Interviewer: The target is a restriction endonuclease, and the sequence shown may be one domain of it. Target sequence: MFNTLIATAGEHRRELIELREDIQNVERKLCWHHRRISILEGDTPTDQVRASIAAMTWQTFERHVADLLRRDGCTDVVVRQARTDRGIDITGRAADGRSVAVQCKNRTGRVSVPSAEIQKFAGAARAIGQVDIALSVATCNFSSEAQAIADLSGVITVNRDELEAWSAGARLKALR
The binder is a nanobody. Starting sequence: EVQLVESGGGLVQAGGSLRLSCVASGILPSDALLAWYRQPPGNERDWVATIRLGRAYYADSVKGRFTVSRDNAKNTLYLQMNSLEPEDTATYYCWDIDNDIWGQGTLVTVSS

Structure prediction before any mutation:
């Protein structure tokens, strides 16, 4: 009887550990969905665009993002040629007249965008005279520190998965 | 034109504390985006902390030990550094991100 109670307690402990892990997984999925809903409109399959984006050169990626801005109604979209502008790669104007600045980060592998790149971009966008919409668009993820700085400075991030959805036809809410 | 001057650096034993100050020569906007960076000897500048409108974020290496704050009346940015480790040895810089202005730095040396 006593040994049976110990075995049952051991089973409950293992079950509690597994439940905690399941809760953590659900919380991660909810965070991902919440973020996607907050940034994008629509649910668009991305399989066709994933390989195309992965193959892009840096220059092709900038042109691709500019084309997405134009598709979504932006005007005066200019891909900047000089890289000394603290990471502003594209400028434009949303359909409602709001000014737009975009940073493009074309990175391969497991490299995340670090917070320093967001800080430089945020400063540059503010120096132009308070850009209304500041976007950092990457072919990779942003570090947790980079996302915290983006939230602090008002920069909207578009990570790899969100870029794929945007490229496949989803719309960015910030541009409406 | 704004100039930034850091002070408060020095030699301290591991486990000790220091408070750095960064005084701006002109009025900084209340919503300024301000940061501390550090440059260890022979290395590149590393992010330490950033603050805007009383909200602050920290590098993982300093979370819980360092606190950034701002006194708008004194035009001063502070960095309180507690539980210092030898790895914290560096020249510390403040950065006015909006204007892209850096201070000249203040050296912190943490001895074991």
């Amino acid at each position: 009887m006593f040994n049976t109670l110990i075995a049952t307690a051991g089973e409950h402990r293992r079950e509690l550990i597994e439940l905690r892990e399941d809760i953590q997984n659900v919380e991660r999925k909810l965070c991902w969905h919440h973020r996607r809903i907050s940034i994008l409109e629509g649910d668009t399959p991305t399989d066709q665009v994933r390989a195309s984006i992965a193959a892009m050169t840096w220059q092709t990626f900038e042109r691709h993002v500019a084309d997405l801005l134009r598709r979504d109604g932006c005007t005066d979209v200019v891909v900047r040629q000089a890289r000394t502008d603290r990471g502003i790669d594209i400028t434009g104007r949303a359909a409602d007249g709001r000014s737009v600045a975009v940073q493009c980060k074309n990175r391969t592998g497991r490299v995340s965008v670090p917070s320093a790149e967001i800080q430089k971009f945020a400063g540059a966008a503010r120096a132009i005279g308070q850009v209304d919409i500041a976007l950092s668009v990457a072919t990779c993820n942003f570090s947790s520190e980079a996302q915290a700085i983006a939230d602090l400075s008002g920069v909207i991030t578009v990570n790899r998965d969100e870029l794929e959805a945007w490229s496949a036809g989803a719309r960015l809410k910030a541009l409406r | 034109e704004v100039q930034l001057v850091e002070s408060g650096g020095g030699l301290v034993q591991a486990g000790g504390s220091l408070r750095l100050s960064c005084v701006a020569s002109g009025i900084l906007p209340s919503d300024a985006l301000l940061a501390w960076y550090r440059q260890p000897p022979g290395n590149e500048r590393d992010w330490v902390a950033t603050i805007r409108l009383g909200r602050a974020y920290y590098a993982d290496s300093v979370k819980g030990r360092f606190t950034v704050s701002r006194d708008n009346a004194k035009n001063t940015l502070y960095l309180q550094m507690n539980s210092l480790e030898p790895e914290d040895t560096a020249t510390y810089y403040c950065w006015d991100i909006d204007n892209d202005i850096w201070g000249q730095g203040t050296l912190v040396t943490v001895s074991s």

Designer: Everything said here about structure or binding comes from a structure prediction model, not from a laboratory measurement.

Interviewer: Take Asp98Gly, in CDR3, counting straight along the chain. Does it strengthen the binding of the binder to the target?

Designer: No, binding is predicted to get weaker, so the baseline stays as it is. In the baseline, the binder's Asp98 packs against the target's Arg126 and forms a salt bridge with it. Glycine has no side chain, so it can do neither. The lost charge pairing probably accounts for the drop, though the model gives no reliable placement for Gly98.

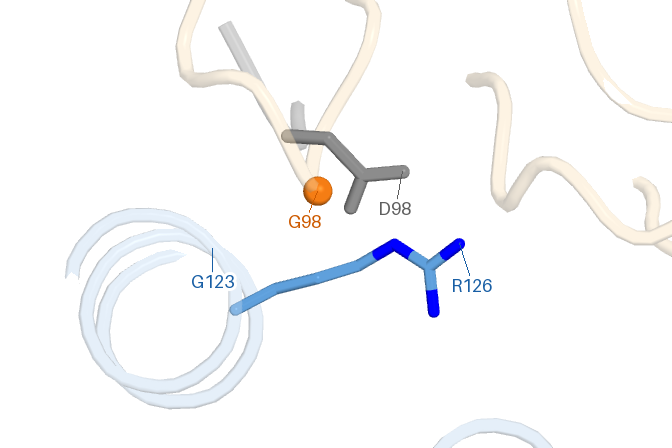
Asp98Gly in close-up, with the old side chain gray, the new residue orange and the target's Gly123 and Arg126 blue. These views use one predicted model apiece and draw its polar contacts as dashes; the text goes by what most predictions agree on, which may be fewer bonds.

Interviewer: The next design changes another CDR3 acid, Asp100Leu. Does that confer improved recognition of the target?

Designer: No, recognition is predicted to worsen, and by a large margin. The baseline is unchanged. Asp100 packs on the target's Arg86 and makes a salt bridge with it. Leucine is greasy and uncharged, which likely suits the space beside an arginine poorly. Its own contacts can't be read, because the predicted pose is too uncertain.

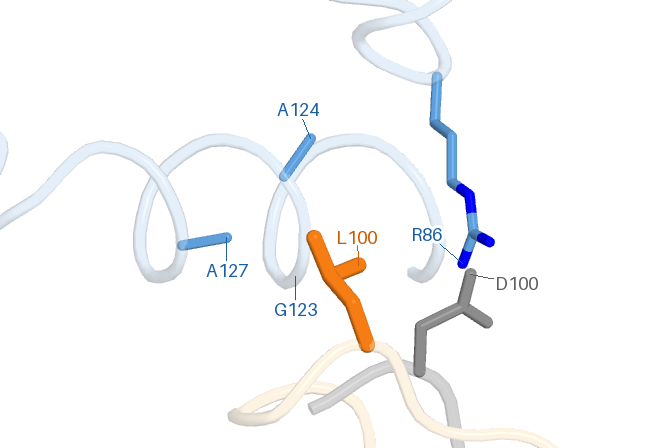
Asp100Leu in close-up, with the target's Arg86, Gly123, Ala124 and Ala127.

Interviewer: In CDR2, there's Arg52Val. Does it hurt the binder's binding?

Designer: Yes, it is predicted to hurt binding badly, and the baseline holds. Arg52 sits close to the target's Arg126, a clash of like charges, so removing it might look attractive. But its side chain also hydrogen-bonds to the backbone of the target's Leu152 and packs on that residue. Valine can't form that hydrogen bond, which may matter more than the relief from repulsion. No dependable pose emerges for the variant.

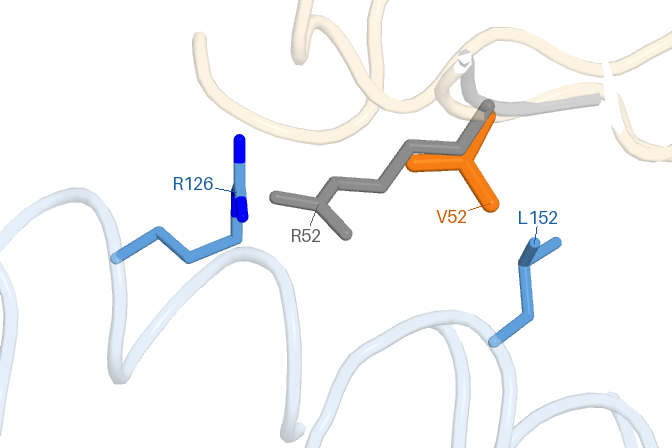
Arg52Val laid onto the earlier design's pose, with the target's Arg126 and Leu152.

Interviewer: One design combines Thr50Met in CDR2 with Asp98Asn and Asp100Asn in CDR3. I'm tempted to drop the trio from the panel. Would that mean missing a better binder?

Designer: No, drop it; binding is predicted to decline sharply, and the baseline remains. Thr50 hydrogen-bonds to the target's Gln119 and packs on Ile149, while the two aspartates pair with Arg126 and Arg86. Methionine can't make Thr50's hydrogen bond, and asparagine is polar but carries no charge. Those losses plausibly add up, but the design can't say how much each mutation contributes, and its pose is unreliable.

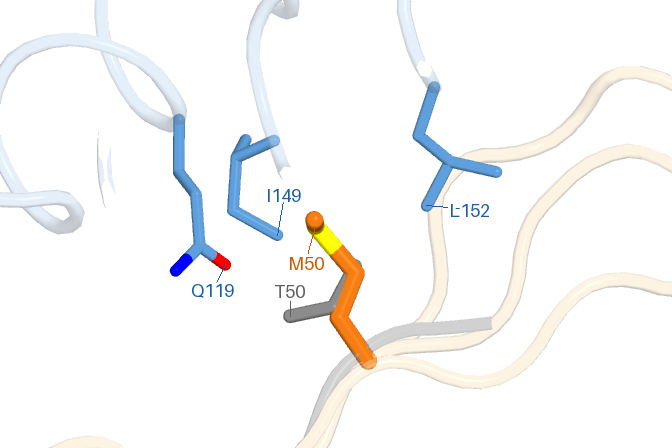
Thr50Met, from the triple mutant, laid onto the earlier design's pose, with the target's Gln119, Ile149 and Leu152.

Interviewer: Now a pair, Arg52Gln in CDR2 and Asp98Tyr in CDR3. Does it strengthen the binding of the binder to the target?

Designer: No, binding is predicted to become much weaker, so the baseline carries on. Arg52 contributes its bond to the Leu152 backbone, and Asp98 its salt bridge with Arg126. Glutamine is still polar, but tyrosine brings an aromatic ring where there was a negative charge. Losing that charge beside Arg126 is a likely factor, though the two mutations aren't separated and the model has no firm placement for either.

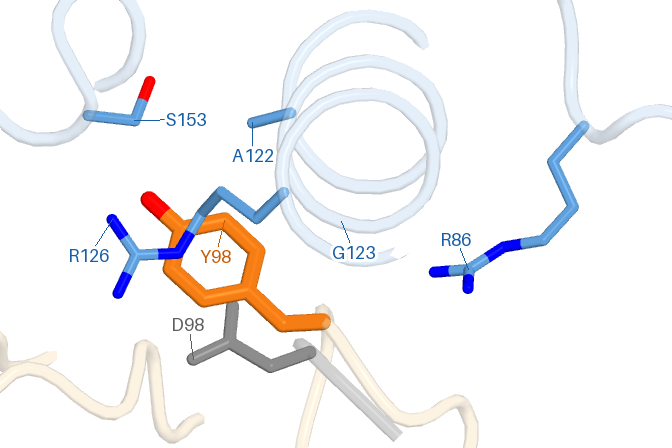
Asp98Tyr, from the double mutant, laid onto the earlier design's pose, with the target's Arg86, Ala122, Gly123, Arg126 and Ser153.

Interviewer: Another CDR2 pair is Arg52Val with Tyr57Phe. Does it confer improved recognition of the target?

Designer: No, recognition is predicted to be far worse, and the baseline stands. Tyr57 packs on the target's Ala148, Ile149 and Leu152. Phenylalanine keeps the ring and loses only the hydroxyl. Arg52Val alone already brings a large predicted loss, so it could explain this result. The effect of Tyr57Phe stays unknown, and the uncertain pose doesn't help.

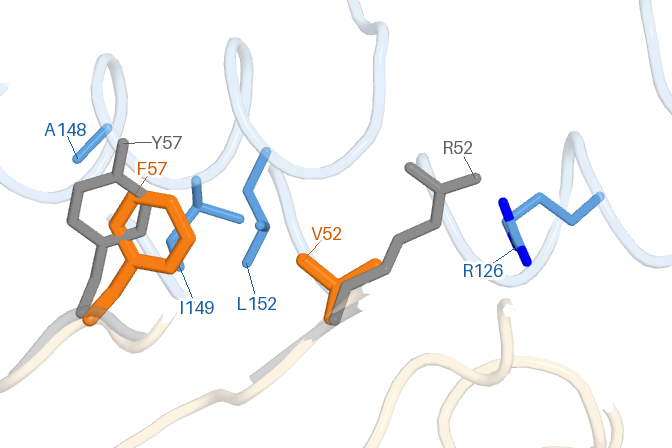
Arg52Val and Tyr57Phe laid onto the earlier design's pose, with the target's Arg126, Ala148, Ile149 and Leu152.

Interviewer: Over in CDR1, Ala32Gln. Does it hurt the binder's binding?

Designer: No, it is predicted to help, and this design becomes the new baseline. Ala32 has no lasting contact with the target, whereas Gln32 just reaches Arg126. A longer, polar side chain may be welcome near that arginine, but so light a touch explains only part of the gain at best.

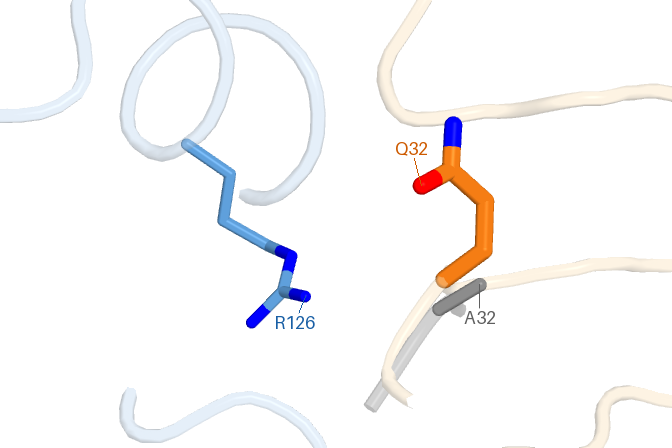
Ala32Gln in close-up, with the target's Arg126.

Interviewer: I'm tempted to drop Tyr58His, in CDR2, from the panel. Would that mean missing a better binder?

Designer: Yes, keep it; it is predicted to bind better, and it becomes the baseline. Both Tyr58 and His58 only graze the target's Glu145. Histidine can carry a positive charge, which might suit a nearby glutamate. Elsewhere, the binder's Thr50 now packs on Leu152 as well. Neither change is strong enough to be a full explanation.

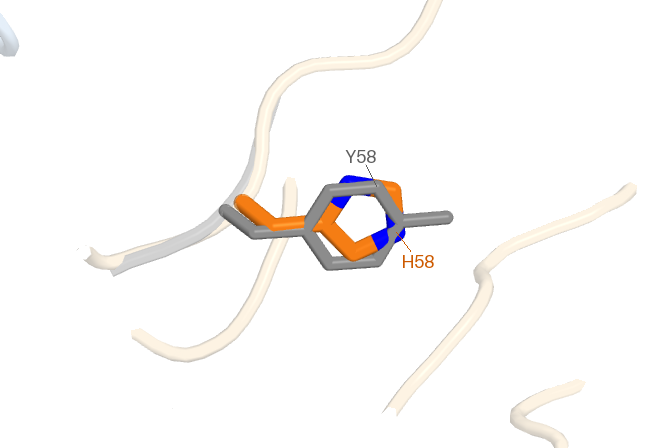
Tyr58His in close-up, where no target residue is close enough to be drawn.

Interviewer: Staying in CDR2, Arg55Met. Does it strengthen the binding of the binder to the target?

Designer: No, binding is predicted to get weaker, and the baseline is kept. That is surprising from the contacts: Arg55 only brushes the target's Leu152, while Met55 packs firmly against it. The contacts don't explain the loss. The lesson is that an added greasy contact doesn't guarantee a better prediction.

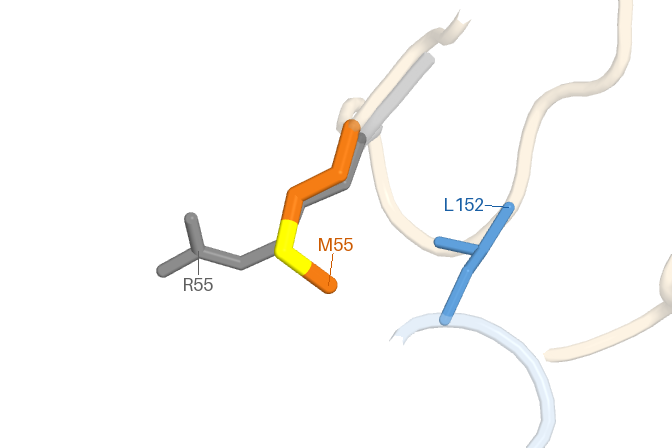
Arg55Met in close-up, with the target's Leu152.

Interviewer: This design has three mutations: Gln32Ala in CDR1, plus Leu53Asn and His58Tyr in CDR2. Positions 32 and 58 return to their starting residues. Does the set confer improved recognition of the target?

Designer: No, recognition is predicted to be much worse, so the baseline keeps Gln32, Leu53 and His58. Ala32 loses the light touch on Arg126, and Tyr58 still only skims Glu145. Position 53 has no steady target contact before or after. Undoing two mutations that each helped probably contributes, but the share due to Leu53Asn can't be isolated.

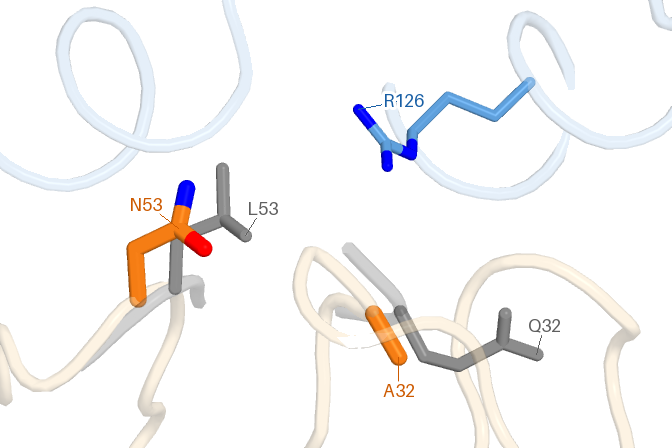
Gln32Ala and Leu53Asn in close-up, with the target's Arg126.

Interviewer: Next, Ser30Arg in CDR1 together with Asp100Asn in CDR3. Does the pair hurt the binder's binding?

Designer: No, it is predicted to help, and the pair joins the baseline. Yet Asn100 gives up the salt bridge with Arg86, and the backbone hydrogen bond from the binder's Ile97 to Arg86 goes too. Arg30 makes no steady contact. The one listed gain is Leu33 packing on Arg126, which may offset some of the loss. The contacts leave the improvement largely unexplained, and neither mutation can take the credit alone.

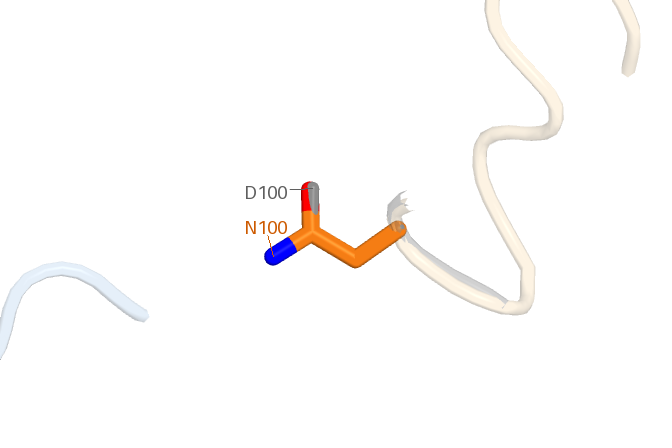
Asp100Asn in close-up, with the old binder laid onto the new pose and no target residue close enough to be drawn.

Interviewer: Then there's Gln32Met in CDR1 with Arg55His and Tyr57Leu in CDR2. I'm tempted to drop the set from the panel. Would that mean missing a better binder?

Designer: Yes, keep it; it is predicted to bind better, and it becomes the baseline. Leu57 packs on Ala148, Ile149 and Leu152, while Tyr57 in the previous baseline reached only the first and last of these. An aliphatic side chain plausibly suits that greasy patch. Met32 still just touches Arg126, His55 holds Leu152 more lightly than Arg55 did, and Thr50 loses its packing on Leu152. The gain belongs to the set, not to any one member.

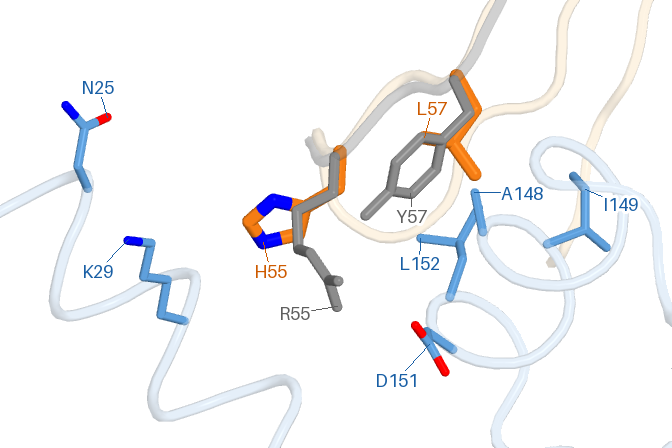
Arg55His and Tyr57Leu in close-up, with the target's Asn25, Lys29, Ala148, Ile149, Asp151 and Leu152.

Interviewer: Here's a set spread over all three loops: Leu33Gly, Arg52Ile and Ile97Thr. Does it strengthen the binding of the binder to the target?

Designer: No, binding is predicted to be far weaker, and the baseline stays. Leu33 packs on the target's Ala122, Arg126 and Ser153, Arg52 bonds to the Leu152 backbone, and Ile97 packs on Gln119. Glycine removes a side chain, isoleucine can't form Arg52's hydrogen bond, and threonine is smaller and more polar than isoleucine. The combined loss seems reasonable, but it can't be divided among them, and the pose is not trustworthy.

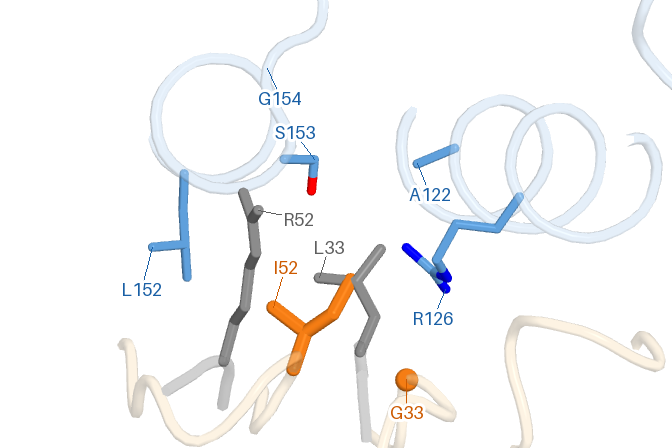
Leu33Gly and Arg52Ile in close-up, with the target's Ala122, Arg126, Leu152, Ser153 and Gly154.

Interviewer: What about Leu33Phe in CDR1, on its own? Does it confer improved recognition of the target?

Designer: No, recognition is predicted to worsen greatly, so Leu33 remains in the baseline. Phe33 keeps Arg126 and Ser153 and picks up Leu152, but it loses Ala122. The binder's His55 also packs on Leu152 here. Phenylalanine's extra bulk may fit this spot poorly, although the contacts alone wouldn't predict so large a drop.

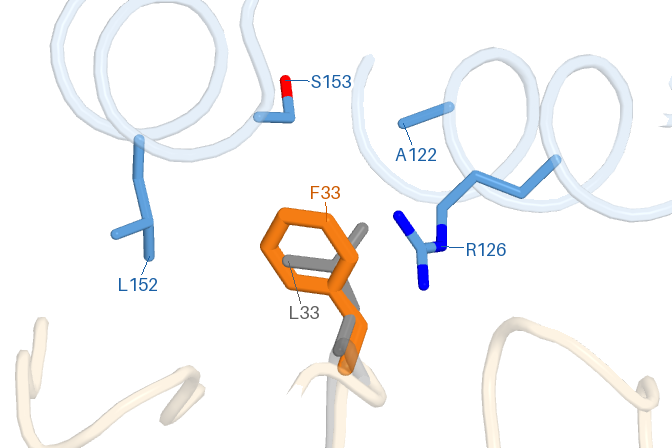
Leu33Phe in close-up, with the target's Ala122, Arg126, Leu152 and Ser153.

Interviewer: And Ile97Lys, in CDR3. Does it hurt the binder's binding?

Designer: Yes, it is predicted to hurt binding severely, and the baseline is unchanged. Ile97 packs on the target's Gln119. Lysine swaps a compact greasy side chain for a long charged one, which probably suits that packing role badly. The variant's own pose is too unsure to show where Lys97 goes.

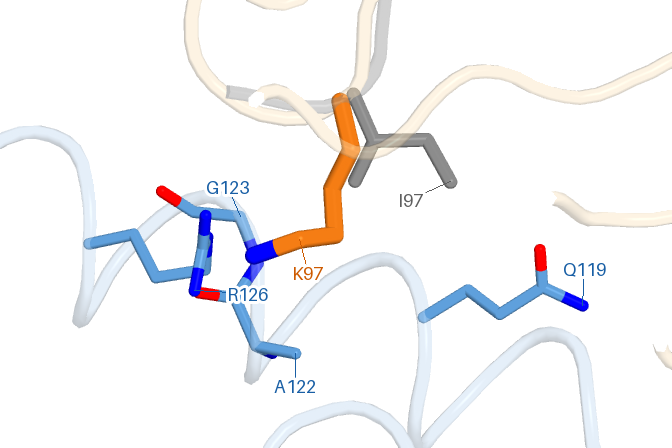
Ile97Lys laid onto the earlier design's pose, with the target's Gln119, Ala122, Gly123 and Arg126.

Interviewer: So which design comes out best overall?

Designer: The one carrying Ser30Arg, Gln32Met, Arg55His, Tyr57Leu, Tyr58His and Asp100Asn, with position 32 having passed through glutamine. It is predicted to bind far better than the start, with a confident modelled interface. Final sequence: EVQLVESGGGLVQAGGSLRLSCVASGILPRDMLLAWYRQPPGNERDWVATIRLGHALHADSVKGRFTVSRDNAKNTLYLQMNSLEPEDTATYYCWDIDNNIWGQGTLVTVSS

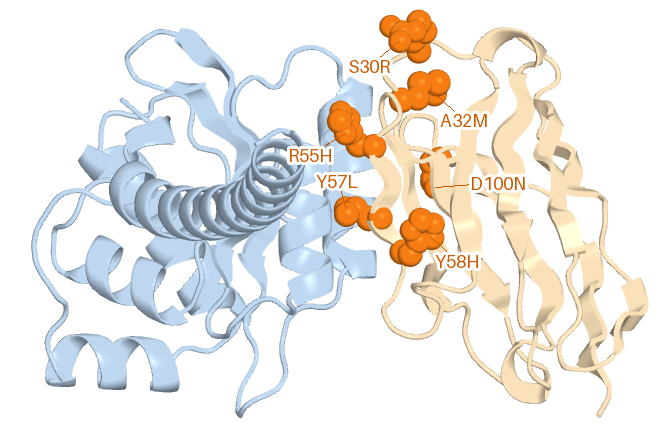
The whole final complex, with the target pale blue, the binder pale orange and the side chains that differ from the start shown as orange spheres.

Interviewer: What does this target want from a binder?

Designer: The predictions favor a negative charge at position 98, facing Arg126; glycine alone loses, and asparagine and tyrosine lose in company. They favor arginine at 52, where valine alone fares badly, and leucine at 33, where phenylalanine does. At 97 they favor a greasy side chain over lysine. Thr50 looks worth keeping for its bond to Gln119, but methionine was only tried alongside other mutations.

Position 57 faces a greasy patch, and leucine appears in a winning set there. Histidine at 58 and glutamine at 32 each help alone, while methionine at 32 and histidine at 55 have support only as part of that same set. Position 100 doesn't strictly need its acid: asparagine wins beside Arg30 but loses in another combination, and leucine alone does badly. What to avoid is losing the charge at 98 or the hydrogen bond from 52, adding bulk at 33, or trusting extra packing by itself, as Arg55Met shows.